A protein surface that mixes greasy patches with charged side chains and exposed backbone poses a chemical problem: a partner must displace water while compensating the polar groups it buries. Here that surface belongs to the DYT1-like transcription factor of Syzygium oleosum, possibly a single domain of it, and the partner is a 70-residue minibinder. All structures and outcomes are computed, with effects judged by comparing predicted interfaces, and none is measured.

Target sequence: MQIPKNLLIIFVQTYMSIDSDPANFLVLFCLCQMNLATILDDAESYIVELQKNVKALSDQLLETEALCEDRPKALVDEIDAAQDMEANGIKPDVQVTSIDEHKLWIKIVIPKRRSRFTKLLETLSICGFELTDPSVTAFKGAMLISSCMEGASGEMLKASRTKDLLQEIIKGI

Starting binder: GDVTVTVDENDDGIITVTVTVPIDDDGDRKRAVISLYYDEDDNRVFIQVRIYNKNGRIIRTYNRVEVLDQ

A model of the two together, with the target as the first chain:
Amino acid sequence: MQIPKNLLIIFVQTYMSIDSDPANFLVLFCLCQMNLATILDDAESYIVELQKNVKALSDQLLETEALCEDRPKALVDEIDAAQDMEANGIKPDVQVTSIDEHKLWIKIVIPKRRSRFTKLLETLSICGFELTDPSVTAFKGAMLISSCMEGASGEMLKASRTKDLLQEIIKGI
Amino acid sequence: GDVTVTVDENDDGIITVTVTVPIDDDGDRKRAVISLYYDEDDNRVFIQVRIYNKNGRIIRTYNRVEVLDQ
Repeated sequence: MQIPKNLLIIFVQTYMSIDSDPANFLVLFCLCQMNLATILDDAESYIVELQKNVKALSDQLLETEALCEDRPKALVDEIDAAQDMEANGIKPDVQVTSIDEHKLWIKIVIPKRRSRFTKLLETLSICGFELTDPSVTAFKGAMLISSCMEGASGEMLKASRTKDLLQEIIKGI
Repeated sequence: GDVTVTVDENDDGIITVTVTVPIDDDGDRKRAVISLYYDEDDNRVFIQVRIYNKNGRIIRTYNRVEVLDQ
């Protein structure tokens, strides 16, 4: 398997699915001419290096934990996240603030869980919202998400209604 | 205009690649922003494309999730 080829295939499939608008086709054609494979290869090389660093650190942690405690990681990770938040006085929270008529600023504090950020993005896109500047940080078992949020078609947004929706979305992910 | 690429890793193992492409046409479109969020834990890539007009407003979006198989 070649990682650049897979990423390129996904990128091309995404652009061919946008629509048949000639201007959107021109954007895709320009990206192909600007050597998109090189852009994705640069990103892939960085990802591979980060994976090596994470693996080395994980191996060091595994040696340390074998001396200390032996627990199933998948089940313990989710329970530990909520317990770690509680022990440090961190409460789950959702804050939505209007920036202007079309942009909201959101802050979300929730227990860290596998794939939760990408599930949030996917669910928001189904509901017609875009996170345009997301920052995701882990702290004391919490996942802290801060972002600007916009409507997918540039529509006006209401902070109170969006806060209620975010709270319901978070319950389901 | 120039194409820009940024790569960022956050603390929870999600890798973000953002590509910004200037659109230089007669229409209302000014730039496209393509964001890829790679989640190693379940081998998923979330792909986001946003097209902005000259006033800085989103006028078109596309989002897709791909699961990378071996």

Each variant is built on the baseline, the best design so far, and compared with it. Swapped residues always belong to the binder, and the residues they contact belong to the target.

## Variant 1: position 12

The first swap puts alanine in place of Asp12, in a loop. The starting design has no reliable placement on the target, so the aspartate has no assignable contacts.

The variant outperforms the start in silico and becomes the baseline. Ala12 lightly touches the target's Lys112, Val136 and Ala138. A methyl group probably sits more easily beside the two nonpolar residues than a carboxylate, which is costly to strip of water.

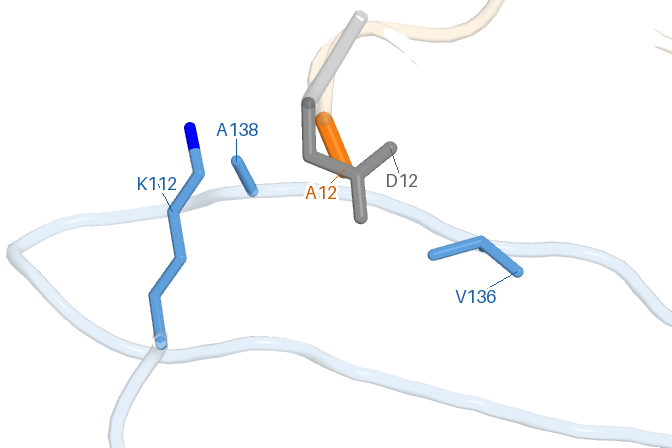
Alanine in place of Asp12 near target Lys112, Val136 and Ala138, with the old side chain gray, the new one orange and target residues blue. These views use one predicted model apiece and draw its polar contacts as dashes; the discussion ignores those that don't recur across predictions.

## Variant 2: positions 7, 57 and 70

Glycine goes in place of Val7, glutamine in place of Arg57 and glutamate in place of Gln70. In its loop, Arg57 hydrogen-bonds to and lies against target His102. Val7, in strand 1, only grazes Asn24, and the terminal Gln70 grazes Gln13.

This combination underperforms in silico and is dropped. No dependable pose emerges. Glutamine may be too short to reach His102, or glycine may loosen the strand.

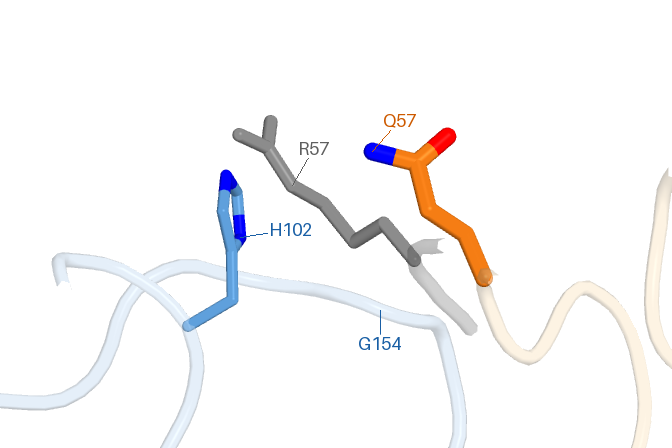
Glutamine in place of Arg57, with target His102 and Gly154.

## Variant 3: positions 41, 42 and 66

This variant has glutamine in place of Asp41, asparagine in place of Asp42 and aspartate in place of Glu66. Within one loop, Asp41 makes a backbone hydrogen bond to target Arg114, while Asp42 bonds to and rests against Ser115. Glu66, in strand 5, has no lasting partner.

It underperforms by a wide margin, and its placement becomes uncertain. Removing two negative charges near the target's Lys112 and Arg114 is a plausible cause, though neither is tested alone here.

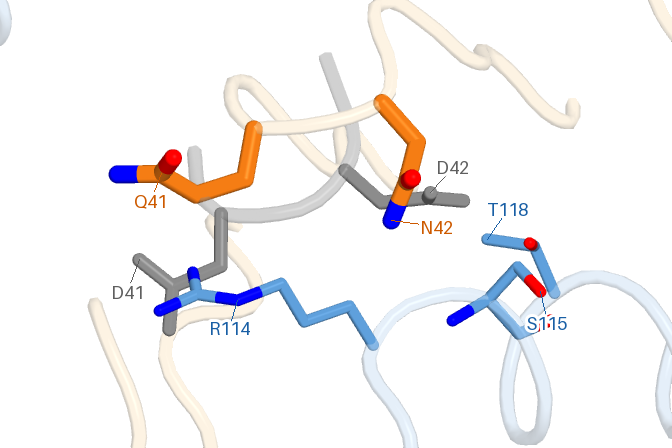
Glutamine in place of Asp41 and asparagine in place of Asp42, with target Arg114, Ser115 and Thr118.

## Variant 4: positions 3 and 10

Proline in place of Val3 accompanies serine in place of Asn10. Val3 lies in a loop without steady target contact. Asn10, in strand 1, rests on target Val136 and hydrogen-bonds to its backbone.

The pair outperforms the baseline, and both swaps are kept. Ser10 preserves the hydrogen bond, and Pro3 remains unengaged. As the binder shifts, its Asp11 gains a bond to the backbone of target Ala138, while its Val21 and Tyr62 leave target Leu36 and Ile47. The smaller serine may let the neighboring loop settle closer, but proline could also contribute.

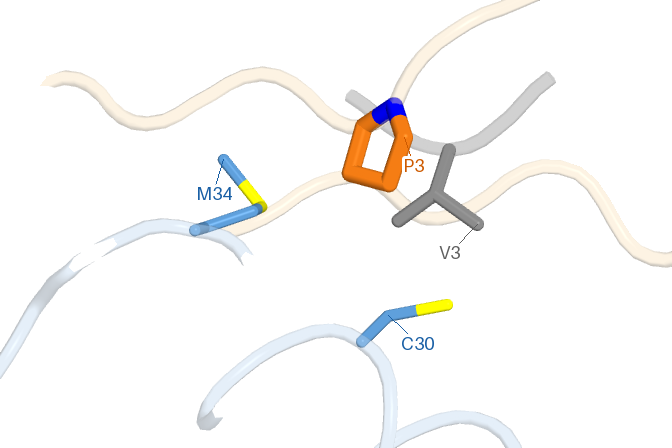
Proline in place of Val3, with target Cys30 and Met34.

## Variant 5: positions 34 and 50

Next come valine in place of Ile34 and valine in place of Arg50. Ile34, in strand 3, has no regular target contact. Arg50, in strand 4, lies against target Thr132 and bonds to its backbone.

In silico, the result falls far below the baseline. Neither valine engages the target. The binder moves, bringing its Val21 onto target Leu31 and breaking the backbone bond between its Ile58 and target Gly154. Valine may be too small at position 50, or trimming Ile34 may disturb the binder's own packing.

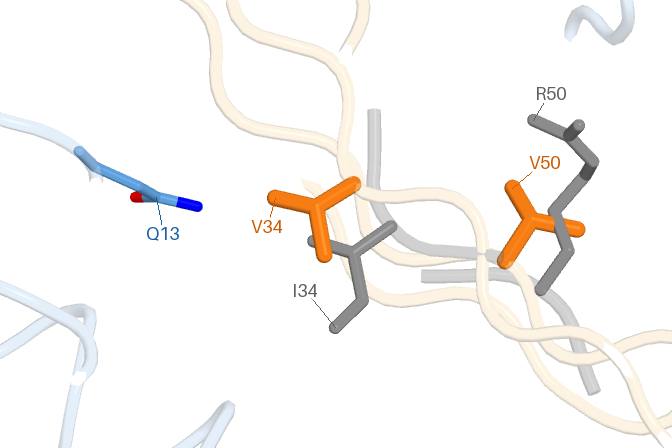
Valine in place of both Ile34 and Arg50, with target Gln13.

## Variant 6: positions 9, 50 and 66

The swaps are isoleucine in place of Glu9, glutamine in place of Arg50 and serine in place of Glu66. Glu9, in strand 1, brushes target Met1, Arg50 holds Thr132, and Glu66 has no steady partner.

This variant underperforms heavily, despite forming new hydrogen bonds. Gln50 bonds to target Glu130 and the Leu131 backbone, and Ser66 to Glu44, while Ile9 finds no partner. In the shifted pose, binder Gln48 loses its own bond to Leu131, Ile58 parts from target Gly154, and Thr61 comes off target Ala152. The new glutamine may compete with Gln48 for the same backbone.

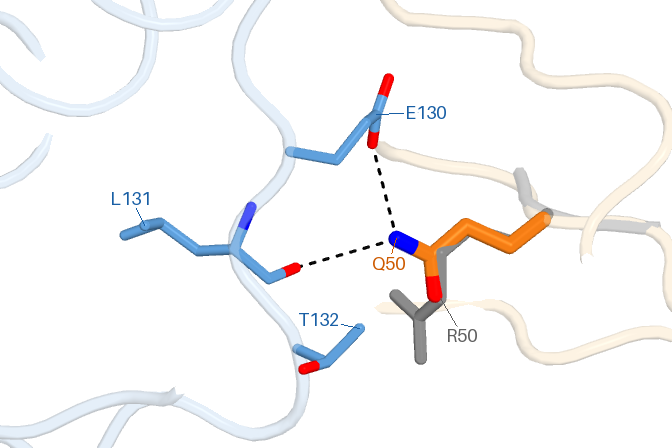
Glutamine in place of Arg50, with target Glu130, Leu131 and Thr132.

## Variant 7: position 62

A single swap places glutamate in place of Tyr62, a strand 5 residue that skims target Asp19 and Asp21.

The design underperforms sharply and no longer settles into a trustworthy pose. In this baseline, the new carboxylate would lie near two acidic side chains, so repulsion is a reasonable inference.

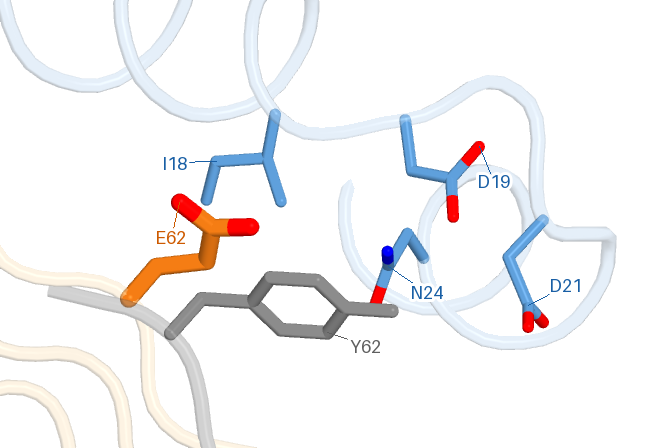
Glutamate in place of Tyr62, with target Ile18, Asp19, Asp21 and Asn24.

## Variant 8: positions 10, 37 and 45

Here alanine stands in place of Ser10, aspartate in place of Tyr37 and glutamate in place of Val45. Ser10 bonds to the target's Val136 backbone, and Tyr37, in strand 3, covers Phe117, Leu121 and Pro134. Val45, in strand 4, makes no steady contact.

The baseline far outperforms this variant, whose pose is unresolved. Aspartate is a poor chemical match for that hydrophobic patch, alanine lacks serine's hydroxyl, and glutamate may destabilize the sheet. Any of these could be responsible.

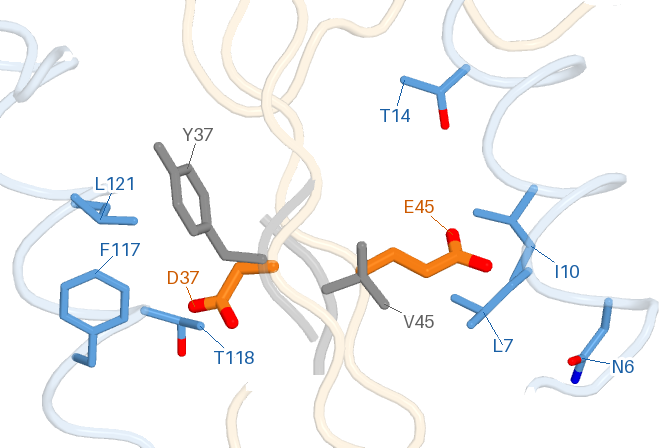
Aspartate in place of Tyr37 and glutamate in place of Val45, with target residues including Phe117, Thr118 and Leu121.

## Variant 9: positions 37, 46 and 61

Phenylalanine in place of Tyr37 joins isoleucine in place of Phe46 and isoleucine in place of Thr61. Beside Tyr37's hydrophobic patch, Phe46 of strand 4 presses on target Leu121 and Glu122. Thr61, in strand 5, bonds to Glu130 and nestles against it and Ala152.

The variant underperforms greatly, with no credible placement. Although the swaps look conservative, together they remove two hydroxyls and a flat ring, suggesting that hydrophobicity alone is insufficient here.

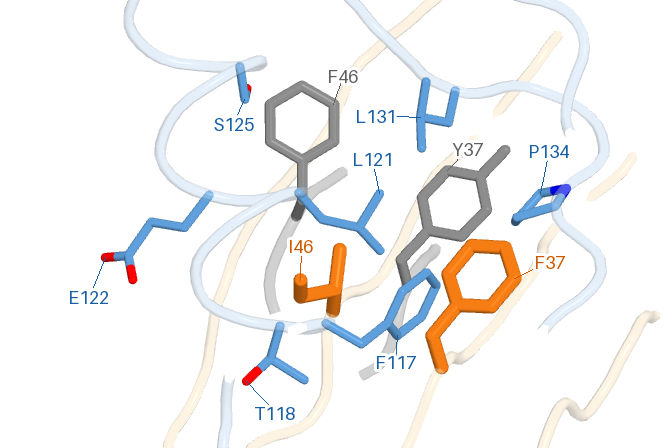
Phenylalanine in place of Tyr37 and isoleucine in place of Phe46, with target residues including Phe117, Leu121, Glu122 and Pro134.

## Variant 10: positions 9, 21 and 42

This set puts asparagine in place of Glu9, aspartate in place of Val21 and tyrosine in place of Asp42. Glu9 brushes target Met1, Val21 in strand 2 has no persistent contact, and Asp42 bonds to Ser115.

Performance in silico drops steeply, and the binder's position is undefined. Tyrosine may crowd Ser115, while aspartate, a poor strand former, may weaken the fold.

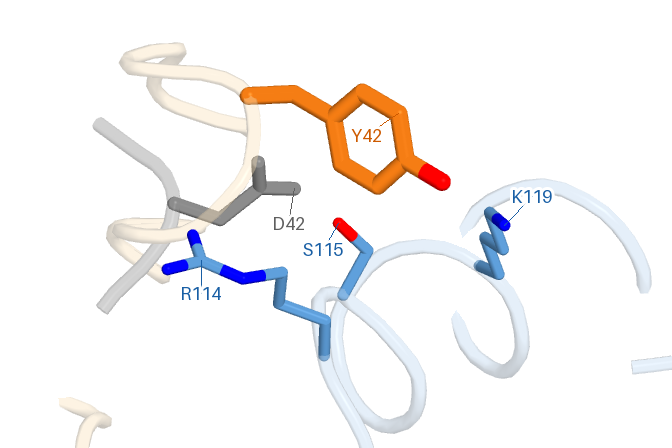
Tyrosine in place of Asp42, with target Arg114, Ser115 and Lys119.

## Variant 11: position 41

The only swap is lysine in place of Asp41, which now makes just glancing contact with target Lys112 and Arg114.

It underperforms badly, leaving no convincing pose. The charge reversal probably turns attraction into repulsion, which would fit the failure of the variant carrying neutral glutamine here. Electrostatics can matter even where direct contact is slight.

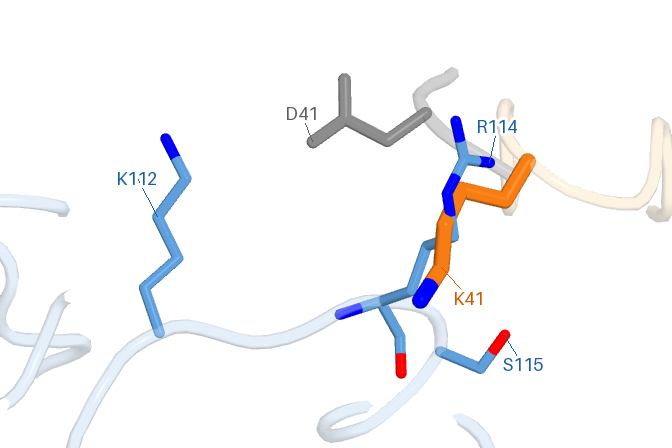
Lysine in place of Asp41, with target Lys112, Arg114 and Ser115.

## Variant 12: positions 19, 57 and 64

Alanine goes in place of Val19, asparagine in place of Arg57 and tyrosine in place of Arg64. Arg57 engages target His102 and also bonds to the Gly154 backbone. Val19 in strand 2 and Arg64 in strand 5 lack steady partners.

The baseline outperforms this design by a large margin. None of the new residues holds the target, and the pose shifts, costing binder Gln48 and Ile58 their bonds to target Leu131 and Gly154. Both variants that shorten Arg57 lose ground, hinting that its reach matters, though each carries other swaps.

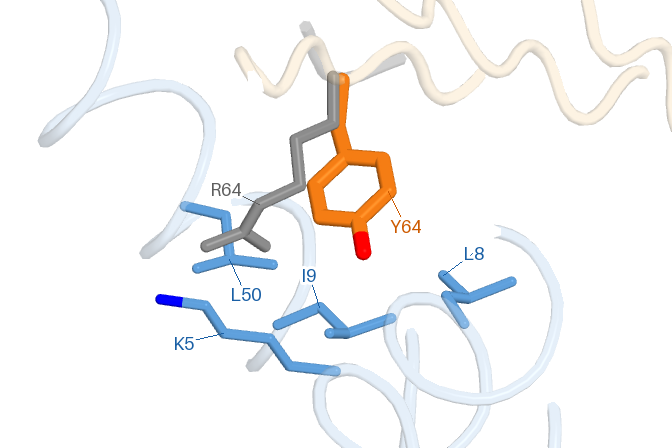
Tyrosine in place of Arg64, with target Lys5, Leu8, Ile9 and Leu50.

## Variant 13: positions 50, 63 and 69

The swaps are isoleucine in place of Arg50, serine in place of Asn63 and proline in place of Asp69. Arg50 bonds to the target's Thr132 backbone, and Asn63, in strand 5, to Ser125. Asp69, in the tail, has no steady contact.

This variant outperforms the baseline and replaces it. Ser63 keeps the Ser125 bond, Ile50 lightly touches target Glu130 and Thr132, and Pro69 grazes Asn6. The pose shifts, and binder Ile58 again loses its Gly154 bond. Neither that bond nor Arg50 is therefore essential, and their loss alone cannot account for the earlier setbacks. The contacts do not explain the gain.

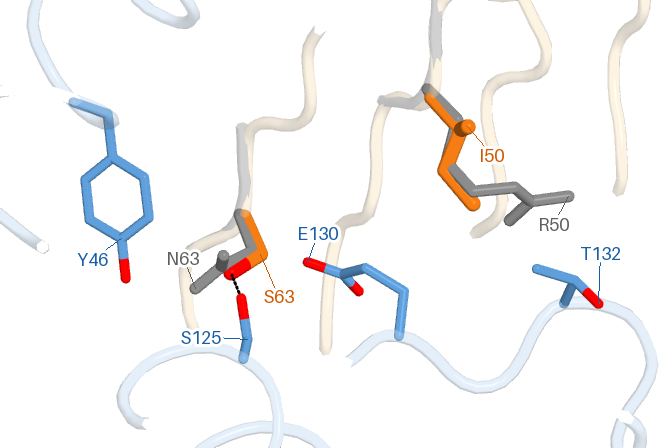
Isoleucine in place of Arg50 and serine in place of Asn63, with target Tyr46, Ser125, Glu130 and Thr132.

## Variant 14: positions 11, 17 and 62

Asparagine in place of Asp11 comes with isoleucine in place of Val17 and glutamate in place of Tyr62. From its loop, Asp11 rests on target Thr137 and bonds to the Ala138 backbone. Neither Val17, in strand 2, nor Tyr62 has a steady contact in this baseline.

The combination outperforms in silico, and all three swaps carry forward. With another shift in pose, Asn11 keeps the backbone bond and settles against Ala138, while the longer Ile17 reaches target Ile47. Either could help. Glu62, so damaging in variant 7, makes no lasting contact and is tolerated, perhaps because this position has moved away from the target's aspartates.

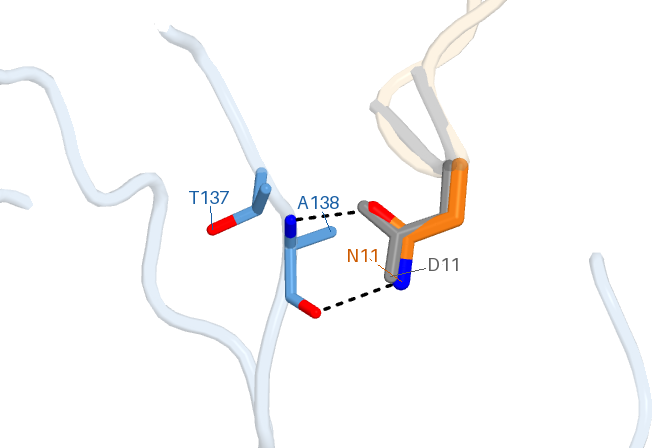
Asparagine in place of Asp11, with target Thr137 and Ala138.

## Variant 15: position 42

This swap puts threonine in place of Asp42, which still bonds to and rests against target Ser115.

The variant underperforms and is set aside. Thr42 lies against target Arg114 and Ser115 but forms no hydrogen bond. The pose shifts: binder Asn11 and Ala12 take over from Ser10 at target Val136, and Asn11 releases Ala138. Since variants with asparagine or tyrosine here also fare worse, the carboxylate itself probably suits this basic region.

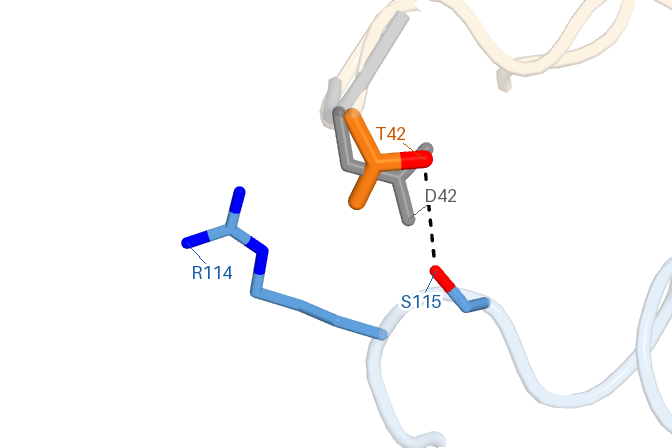
Threonine in place of Asp42, with target Arg114 and Ser115.

## What the target asks of a binder

Variant 14 is the best design overall. It far outperforms the start in silico and has a confidently predicted interface, although real binding is unknown.

Final binder: GDPTVTVDESNAGIITITVTVPIDDDGDRKRAVISLYYDEDDNRVFIQVIIYNKNGRIIRTESRVEVLPQ

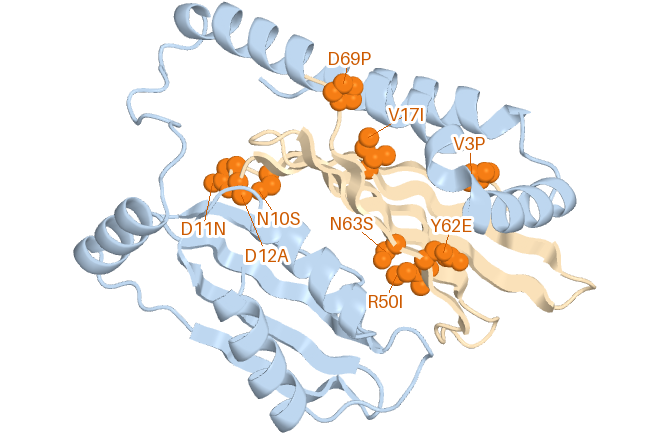
The final complex, with the target pale blue, the binder pale orange and side chains that differ from the start as orange spheres.

The predictions favor a hydrophobic center, with binder Ile14, Tyr37 and Phe46 covering the target surface around Phe117 and Leu121, and Ile17 reaching Ile47. Along the target strand from Val136 to Ala138, they favor compact neutral residues: Ser10 and Asn11 for backbone hydrogen bonds, and Ala12 for packing.

Around this center, the modelled interface relies on matched polar groups. Binder Asp39 and Asp42 bond to target Ser115, and Asp41 appears to complement nearby Lys112 and Arg114. Binder Arg44 bonds to target Thr118 and forms a salt bridge with Glu122. Binder Gln48 bonds to target Glu130 and Leu131, Ser63 to Ser125, and Arg57 to His102. Binder Ile58 and Thr61 add packing around target Ala152.

The clearest predicted penalties come from a positive charge at binder position 41, threonine for the aspartate at 42, and an acid at 62 when it faces the target's aspartates. Less certainly, since those swaps come in groups, the predictions discourage replacing the aromatics at 37 and 46 or shortening Arg57.